Target, a bacterial thiamin/hydroxymethyl pyrimidine-binding YkoF putative domain-containing protein (possibly one domain of it): MNVQAQISIYPLKVDSLSEPIEQFCGVLETHGLEVQTRQMCSYLCGESDIVFKALKEAFDLVSGKYGVVMDLKISNACPAESH

Starting design, a 94-residue minibinder: SREREFREAAREIYNSEKYQRIFNPLERFHYGMKRASAAAERLGVSPEEASRIAADALEEFVRNNAGNYSAEQIDHLYVHARIVREHPEWFENQ

Modelled complex:
Amino acid sequence: MNVQAQISIYPLKVDSLSEPIEQFCGVLETHGLEVQTRQMCSYLCGESDIVFKALKEAFDLVSGKYGVVMDLKISNACPAESH
Amino acid sequence: SREREFREAAREIYNSEKYQRIFNPLERFHYGMKRASAAAERLGVSPEEASRIAADALEEFVRNNAGNYSAEQIDHLYVHARIVREHPEWFENQ
């Protein structure tokens, strides 16, 4: 089933925010997900099995290096990529 | 008391021009946490007390300034307050 995800990741006590964000987004992209970063958070959509697998792998990578909080909203109730 | 002093310091941080000018929510959270952690250490406030007091101050800021922000921005600010409240370990010194 297709899902939409709104993602905010908070690496804390880091010298640079760019490295953890780039690593996180890079893993998502290796799963074929198009990450759309907006003013307040990142958005993506895709098949639920792919989305959850990609999120777990991305979180595992960055949480192994940083203290991190990941805030997720995931829904199958809204159309993906509507106007 | 040290707690009262920290509460006033946290209020100052969240109402500061520097905090409010940071548009990116991750950078804004990072700035706020760095400043609050430094104030708690300086004032000798425990991580558990600092977590609670800073989260209360941030929630107070959001309530008082909701008219200045979009619904999405307000949602993120309440997420920030929840992280501060639930993770006192972020106030621990290394």

The site ran along the target strand bearing Tyr10, through the loop from Leu12 to Ser16, and onto helical Leu17 and Ile21. It also took in the target's Gln39 and Met40 in another loop, and Val69 and Asp71 on another strand. The binder faced it mainly with helix 3, helix 5 and its C-terminal loop.

All structures and outcomes here were computed, and none was measured. Each trial altered the best design so far, called the parent.

## Trial 1: Ile83Glu

Ile83Glu, in helix 5, ranked far worse than the starting design. Isoleucine had rested against target Tyr10 and Val69, and the variant could not be placed reliably. Burying a charge against these hydrophobic side chains was probably costly.

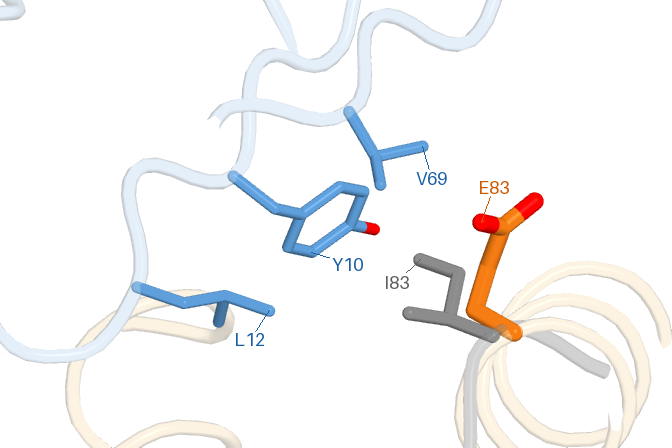
Ile83Glu laid onto the parent's pose, with the old side chain gray, the new one orange, and target Tyr10, Leu12 and Val69 blue. In every panel, a dashed line is a polar contact in that particular model; the text follows the consensus of the predictions, so the two can differ.

## Trial 2: Leu26Thr

Leu26Thr, in helix 3, ranked better and became the parent. Leucine had touched target Tyr10, Pro11, Leu17 and Ile21. Threonine kept the Leu17 contact and hydrogen-bonded to the backbone of target Ile9. Either that bond or the more compact shape may have suited a spot so near the strand.

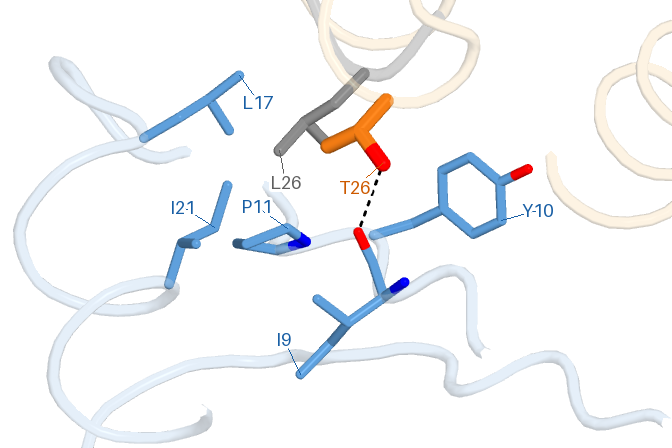
Leu26Thr among target Ile9, Tyr10, Pro11, Leu17 and Ile21.

## Trial 3: Pro25Met + His80Phe

Together, Pro25Met + His80Phe ranked worse. In helix 3, methionine stayed against target Met40 and added a backbone hydrogen bond to target Gln39. In helix 5, phenylalanine still met target Tyr10 but could not hydrogen-bond to it as histidine had. Binder Asp75 also lost its salt bridge to target Lys73. Neither swap can be blamed alone.

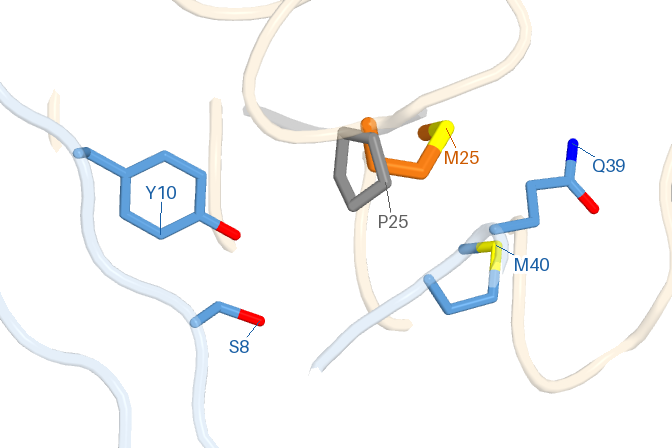
Pro25Met near target Tyr10, Gln39 and Met40.

## Trial 4: His30Tyr

With His30Tyr in helix 3, the design ranked worse. Both rings lay against target Val14 and Leu17, but the hydrogen bond to the target backbone moved from Val14 to Pro11. Tyrosine's longer reach may have fitted this loop less well.

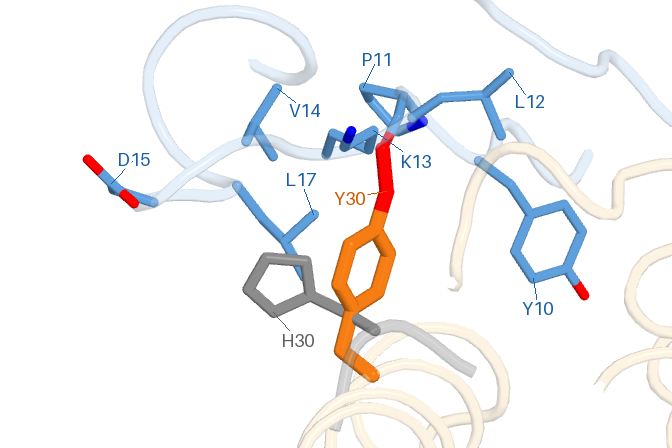
His30Tyr beside target Pro11, Val14 and Leu17.

## Trial 5: Val79Tyr

The helix 5 swap Val79Tyr ranked far worse. Valine had sat against target Asp71 in the parent, whereas tyrosine gave no trustworthy model of the complex, perhaps because its ring lacked room.

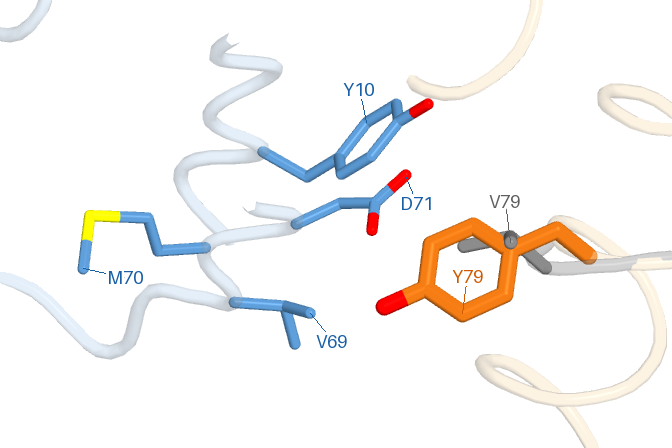
Val79Tyr near target Tyr10, Val69 and Asp71.

## Trial 6: Glu72Lys

Glu72Lys, in helix 5, ranked about the same and was not kept. Lysine preserved the contact with target Met40 and added a hydrogen bond to target Gln6. The sign of the charge seemed to matter little here.

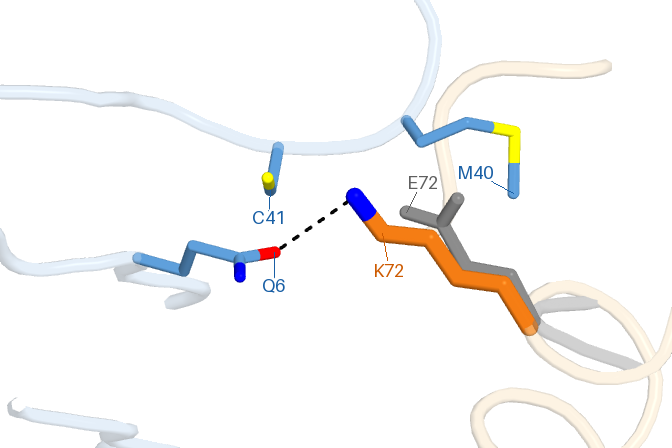
Glu72Lys with target Gln6, Met40 and Cys41.

## Trial 7: Val79Arg

Val79Arg ranked worse. Arginine retained valine's contact with target Asp71 and formed a salt bridge to it, but the bridge from binder Asp75 to target Lys73 disappeared. The new charge pair may not have repaid the cost of fitting a long side chain.

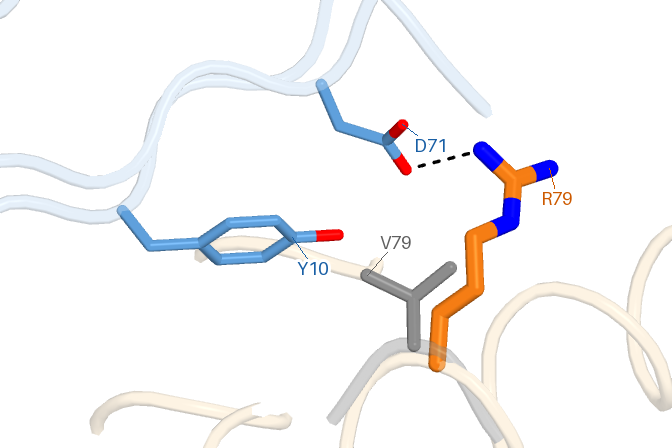
Val79Arg beside target Tyr10 and Asp71.

## Trial 8: Ile83Trp + Trp90Met

The pair Ile83Trp + Trp90Met ranked far worse. Isoleucine had covered target Tyr10 and Val69, while tryptophan, in the binder's C-terminal loop, had covered target Leu12 and Lys13. No dependable pose emerged. Crowding at position 83 is plausible, though neither swap was tested alone.

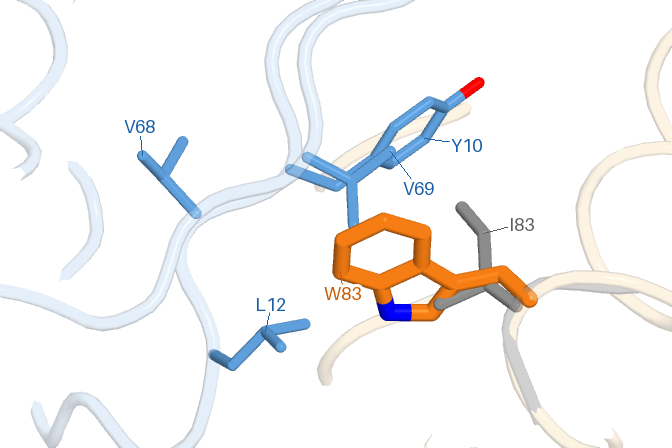
Ile83Trp laid onto the parent's pose, near target Tyr10, Leu12 and Val69.

## Trial 9: Thr26Tyr

Thr26Tyr ranked far worse. Threonine had bonded to the backbone of target Ile9 and touched target Leu17, but with tyrosine the binder's placement became uncertain. A large ring probably could not fit between the target's strand and helix.

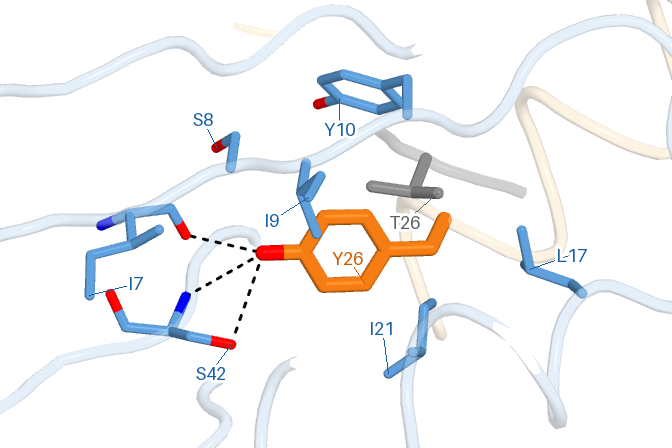
Thr26Tyr among target Ile9, Tyr10, Leu17 and Ile21.

## Trial 10: His30Leu + Glu72Met

The variant carrying His30Leu + Glu72Met ranked worse. Leucine still touched target Val14 and Leu17 but lacked histidine's hydrogen bond to the Val14 backbone. Methionine, like glutamate, lay against target Met40. Lost polarity at position 30 is a possible cause, although the swaps were not separated.

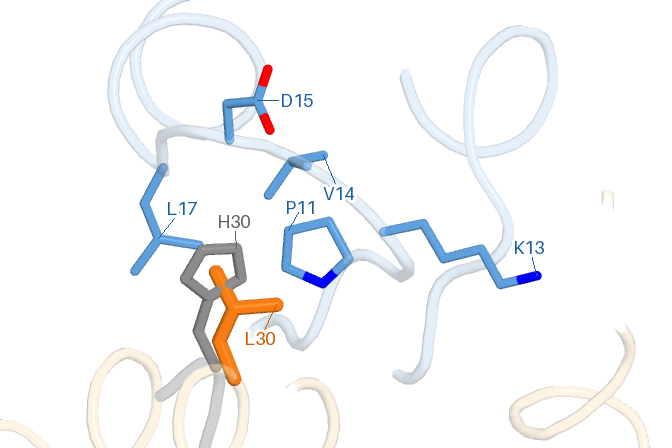
His30Leu near target Val14, Asp15 and Leu17.

## Trial 11: Pro25Thr + Lys34Asp

Pro25Thr + Lys34Asp, both in helix 3, ranked worse. Threonine kept proline's contact with target Met40, and both its backbone and binder Gln73 gained hydrogen bonds to target Gln39. Lysine had grazed target Val14 and Asp15, while aspartate made no lasting contact. Losing proline's rigidity, or placing a negative charge near target Asp15, may have outweighed the new bonds.

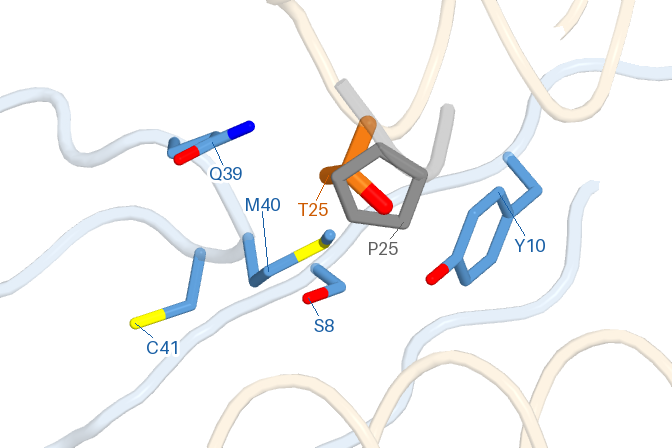
Pro25Thr beside target Tyr10, Gln39 and Met40.

## Trial 12: Phe29Leu + Trp90Leu

Phe29Leu + Trp90Leu ranked better, and both swaps were carried forward. Position 29, in helix 3, kept target Tyr10 and let go of target Leu12. Position 90 kept target Leu12 and let go of target Lys13. Smaller side chains may have let the surfaces settle together, but the contacts alone do not explain the gain or assign it to either swap.

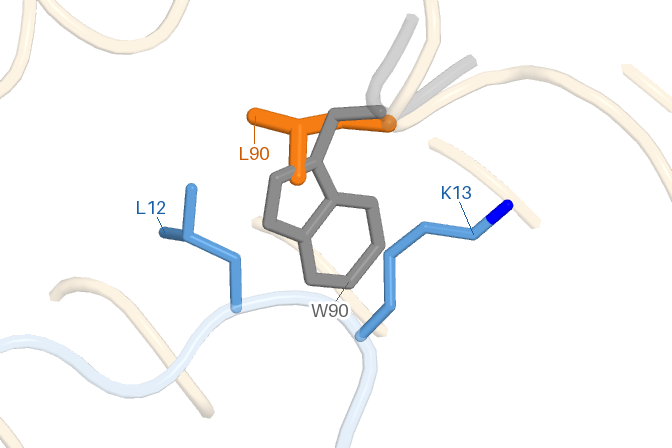
Trp90Leu with target Leu12 and Lys13.

## Trial 13: Leu29Tyr + Val79Ile

Against the new parent, Leu29Tyr + Val79Ile ranked worse. Both positions touched target Tyr10 before and after, and tyrosine also reached target Leu12. Binder His76 gained a hydrogen bond to that Tyr10, but binder His30 and Glu89 lost theirs to target Val14 and Lys13, respectively. The added bulk may have disturbed the fit along the target loop.

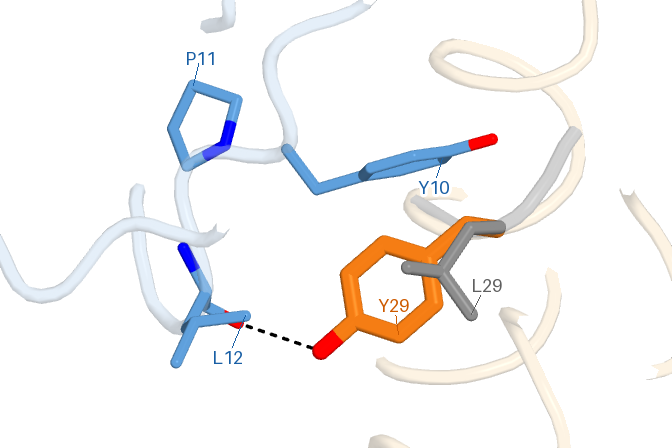
Leu29Tyr near target Tyr10, Pro11 and Leu12.

## Trial 14: Thr26Ile + Glu27Val

Thr26Ile + Glu27Val left the ranking essentially unchanged, so the parent stayed. Isoleucine gave up threonine's hydrogen bond and nestled against target Ser8, Ile9, Tyr10 and Leu17. Next door, valine kept glutamate's contact with that leucine. This suggests that a compact, beta-branched shape at position 26 can serve without the bond, unless valine masked a loss.

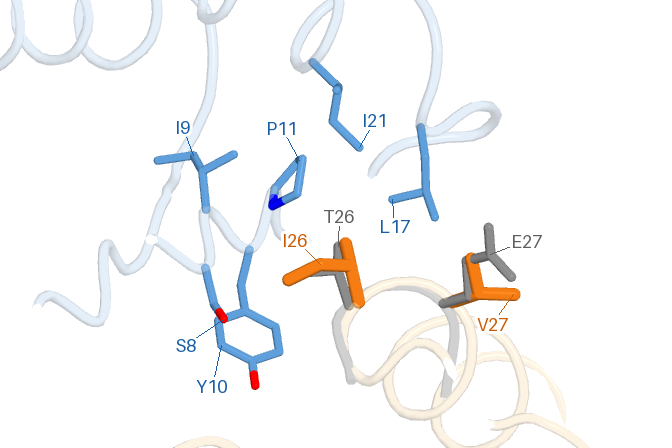
Thr26Ile + Glu27Val among target Ser8, Ile9, Tyr10 and Leu17.

## Trial 15: His30Trp

His30Trp ranked about level with the parent and was not adopted. Tryptophan preserved the hydrogen bond to the target's Val14 backbone and the contact with its Leu17, and also touched its Asp15. One ring NH probably stood in for the other, which neither tyrosine nor leucine could offer.

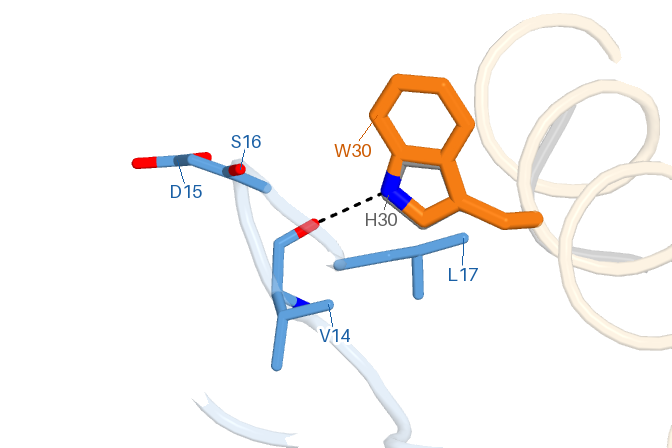
His30Trp beside target Val14, Asp15 and Leu17.

## Trial 16: Pro25Leu + Thr26Ser

With Pro25Leu + Thr26Ser, the design ranked far worse. Leucine held target Met40 but lost proline's contact with target Tyr10. Serine kept the bond to target Ile9 but, lacking threonine's methyl group, no longer reached target Leu17. Binder Asp75, His76 and Val79 also lost interactions, suggesting that the pair's effects spread to helix 5.

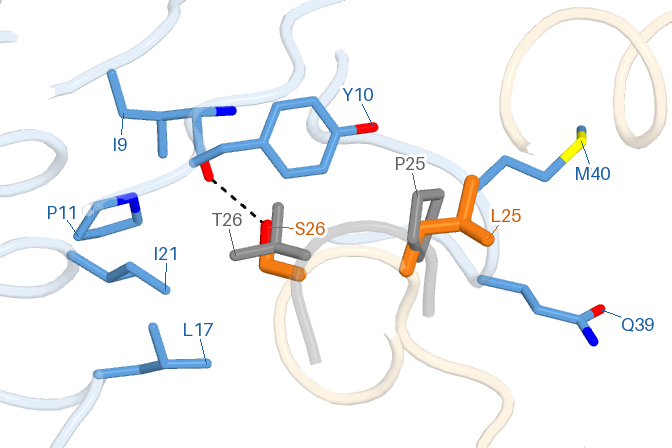
Pro25Leu + Thr26Ser with target Ile9, Tyr10, Leu17 and Met40.

## Trial 17: Ile83Met + Glu92Ser

Ile83Met + Glu92Ser ranked far worse. Methionine met target Tyr10 and Val69 as isoleucine had, and loop position 92 only brushed target Lys13 either way. Binder Gln94 gained a backbone hydrogen bond to that lysine, but helix 5 lost its salt bridge to target Lys73, its hydrogen bond to target Met40, and Val79's contact with target Tyr10. Flexible methionine may have seated the helix less well, though serine could have contributed.

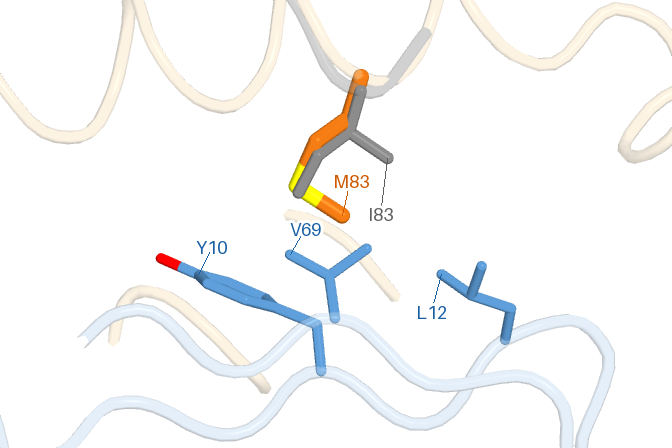
Ile83Met near target Tyr10, Leu12 and Val69.

## Trial 18: His80Trp

The single swap His80Trp ranked far worse. Tryptophan stayed against target Tyr10 without histidine's hydrogen bond to it, as phenylalanine had. A small polar ring may fit best beside this tyrosine.

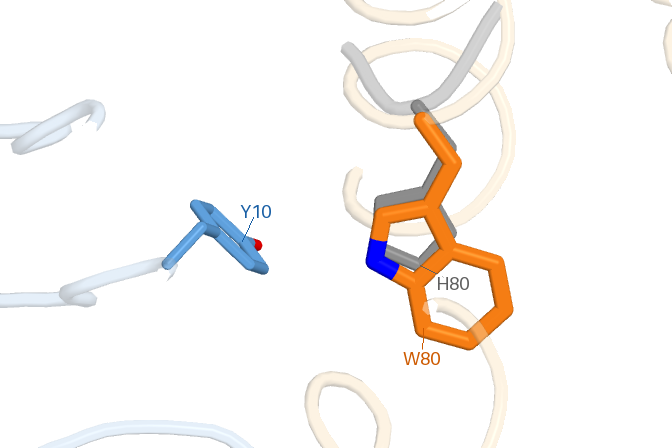
His80Trp beside target Tyr10.

## Trial 19: Leu90Ile

Leu90Ile ranked better and was kept. Leucine had leaned on target Leu12, whereas isoleucine merely skimmed target Lys13, and binder Met33 took up the Leu12 contact. Binder His30 traded its hydrogen bond to target Val14 for packing, while binder Asp75 and Val79 lost their links to target Lys73 and Tyr10. These mixed changes do not clearly explain the gain.

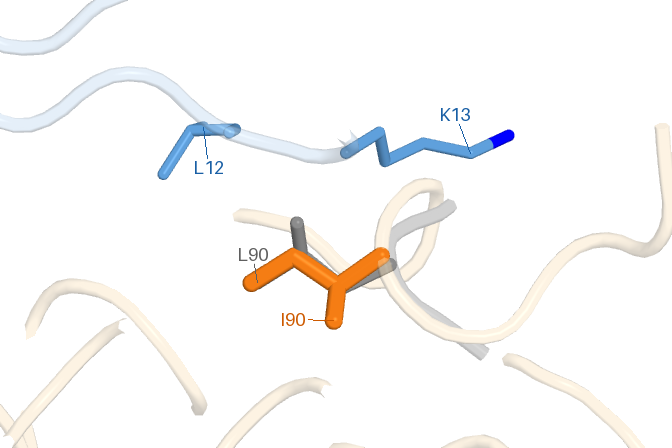
Leu90Ile with target Leu12 and Lys13.

## The resulting design

The overall best, from trial 19, carried Leu26Thr + Phe29Leu + Trp90Ile and ranked far better than the start, with a confidently predicted interface.

Its sequence: SREREFREAAREIYNSEKYQRIFNPTERLHYGMKRASAAAERLGVSPEEASRIAADALEEFVRNNAGNYSAEQIDHLYVHARIVREHPEIFENQ

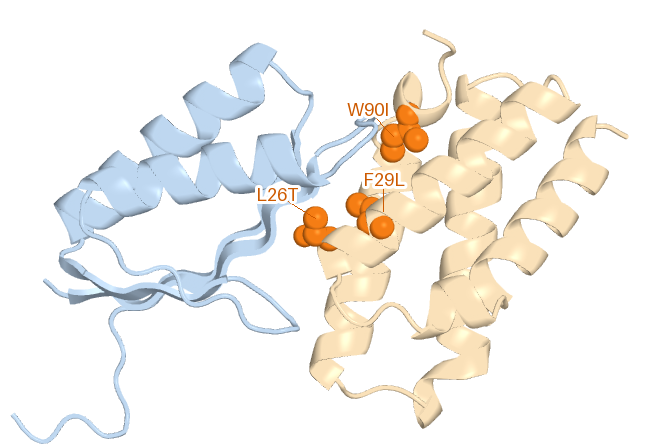
The whole final complex, with the target pale blue, the binder pale orange, and side chains that differ from the start as orange spheres.

## What this target wants

The predictions favor a binder that surrounds target Tyr10 with modestly sized side chains while covering the target's Leu12, Leu17, Met40 and Val69. Extra hydrogen bonds or salt bridges did not reliably help.

On binder helix 3, they favor a compact, beta-branched residue at 26, threonine or perhaps isoleucine, and a ring with an NH at 30, although the best design lacked that ring's hydrogen bond. Tyrosine is best avoided at both. Proline at 25 and leucine at 29 look preferable, on evidence from paired swaps only.

On binder helix 5, they favor small Val79, polar His80 and hydrophobic Ile83, while position 72 accepted either charge. They disfavor tyrosine or arginine at 79, tryptophan at 80 and glutamate at 83, where tryptophan and methionine also fared poorly in pairs. In the binder's C-terminal loop, they favor isoleucine over leucine at 90, despite its slight direct contact with the target.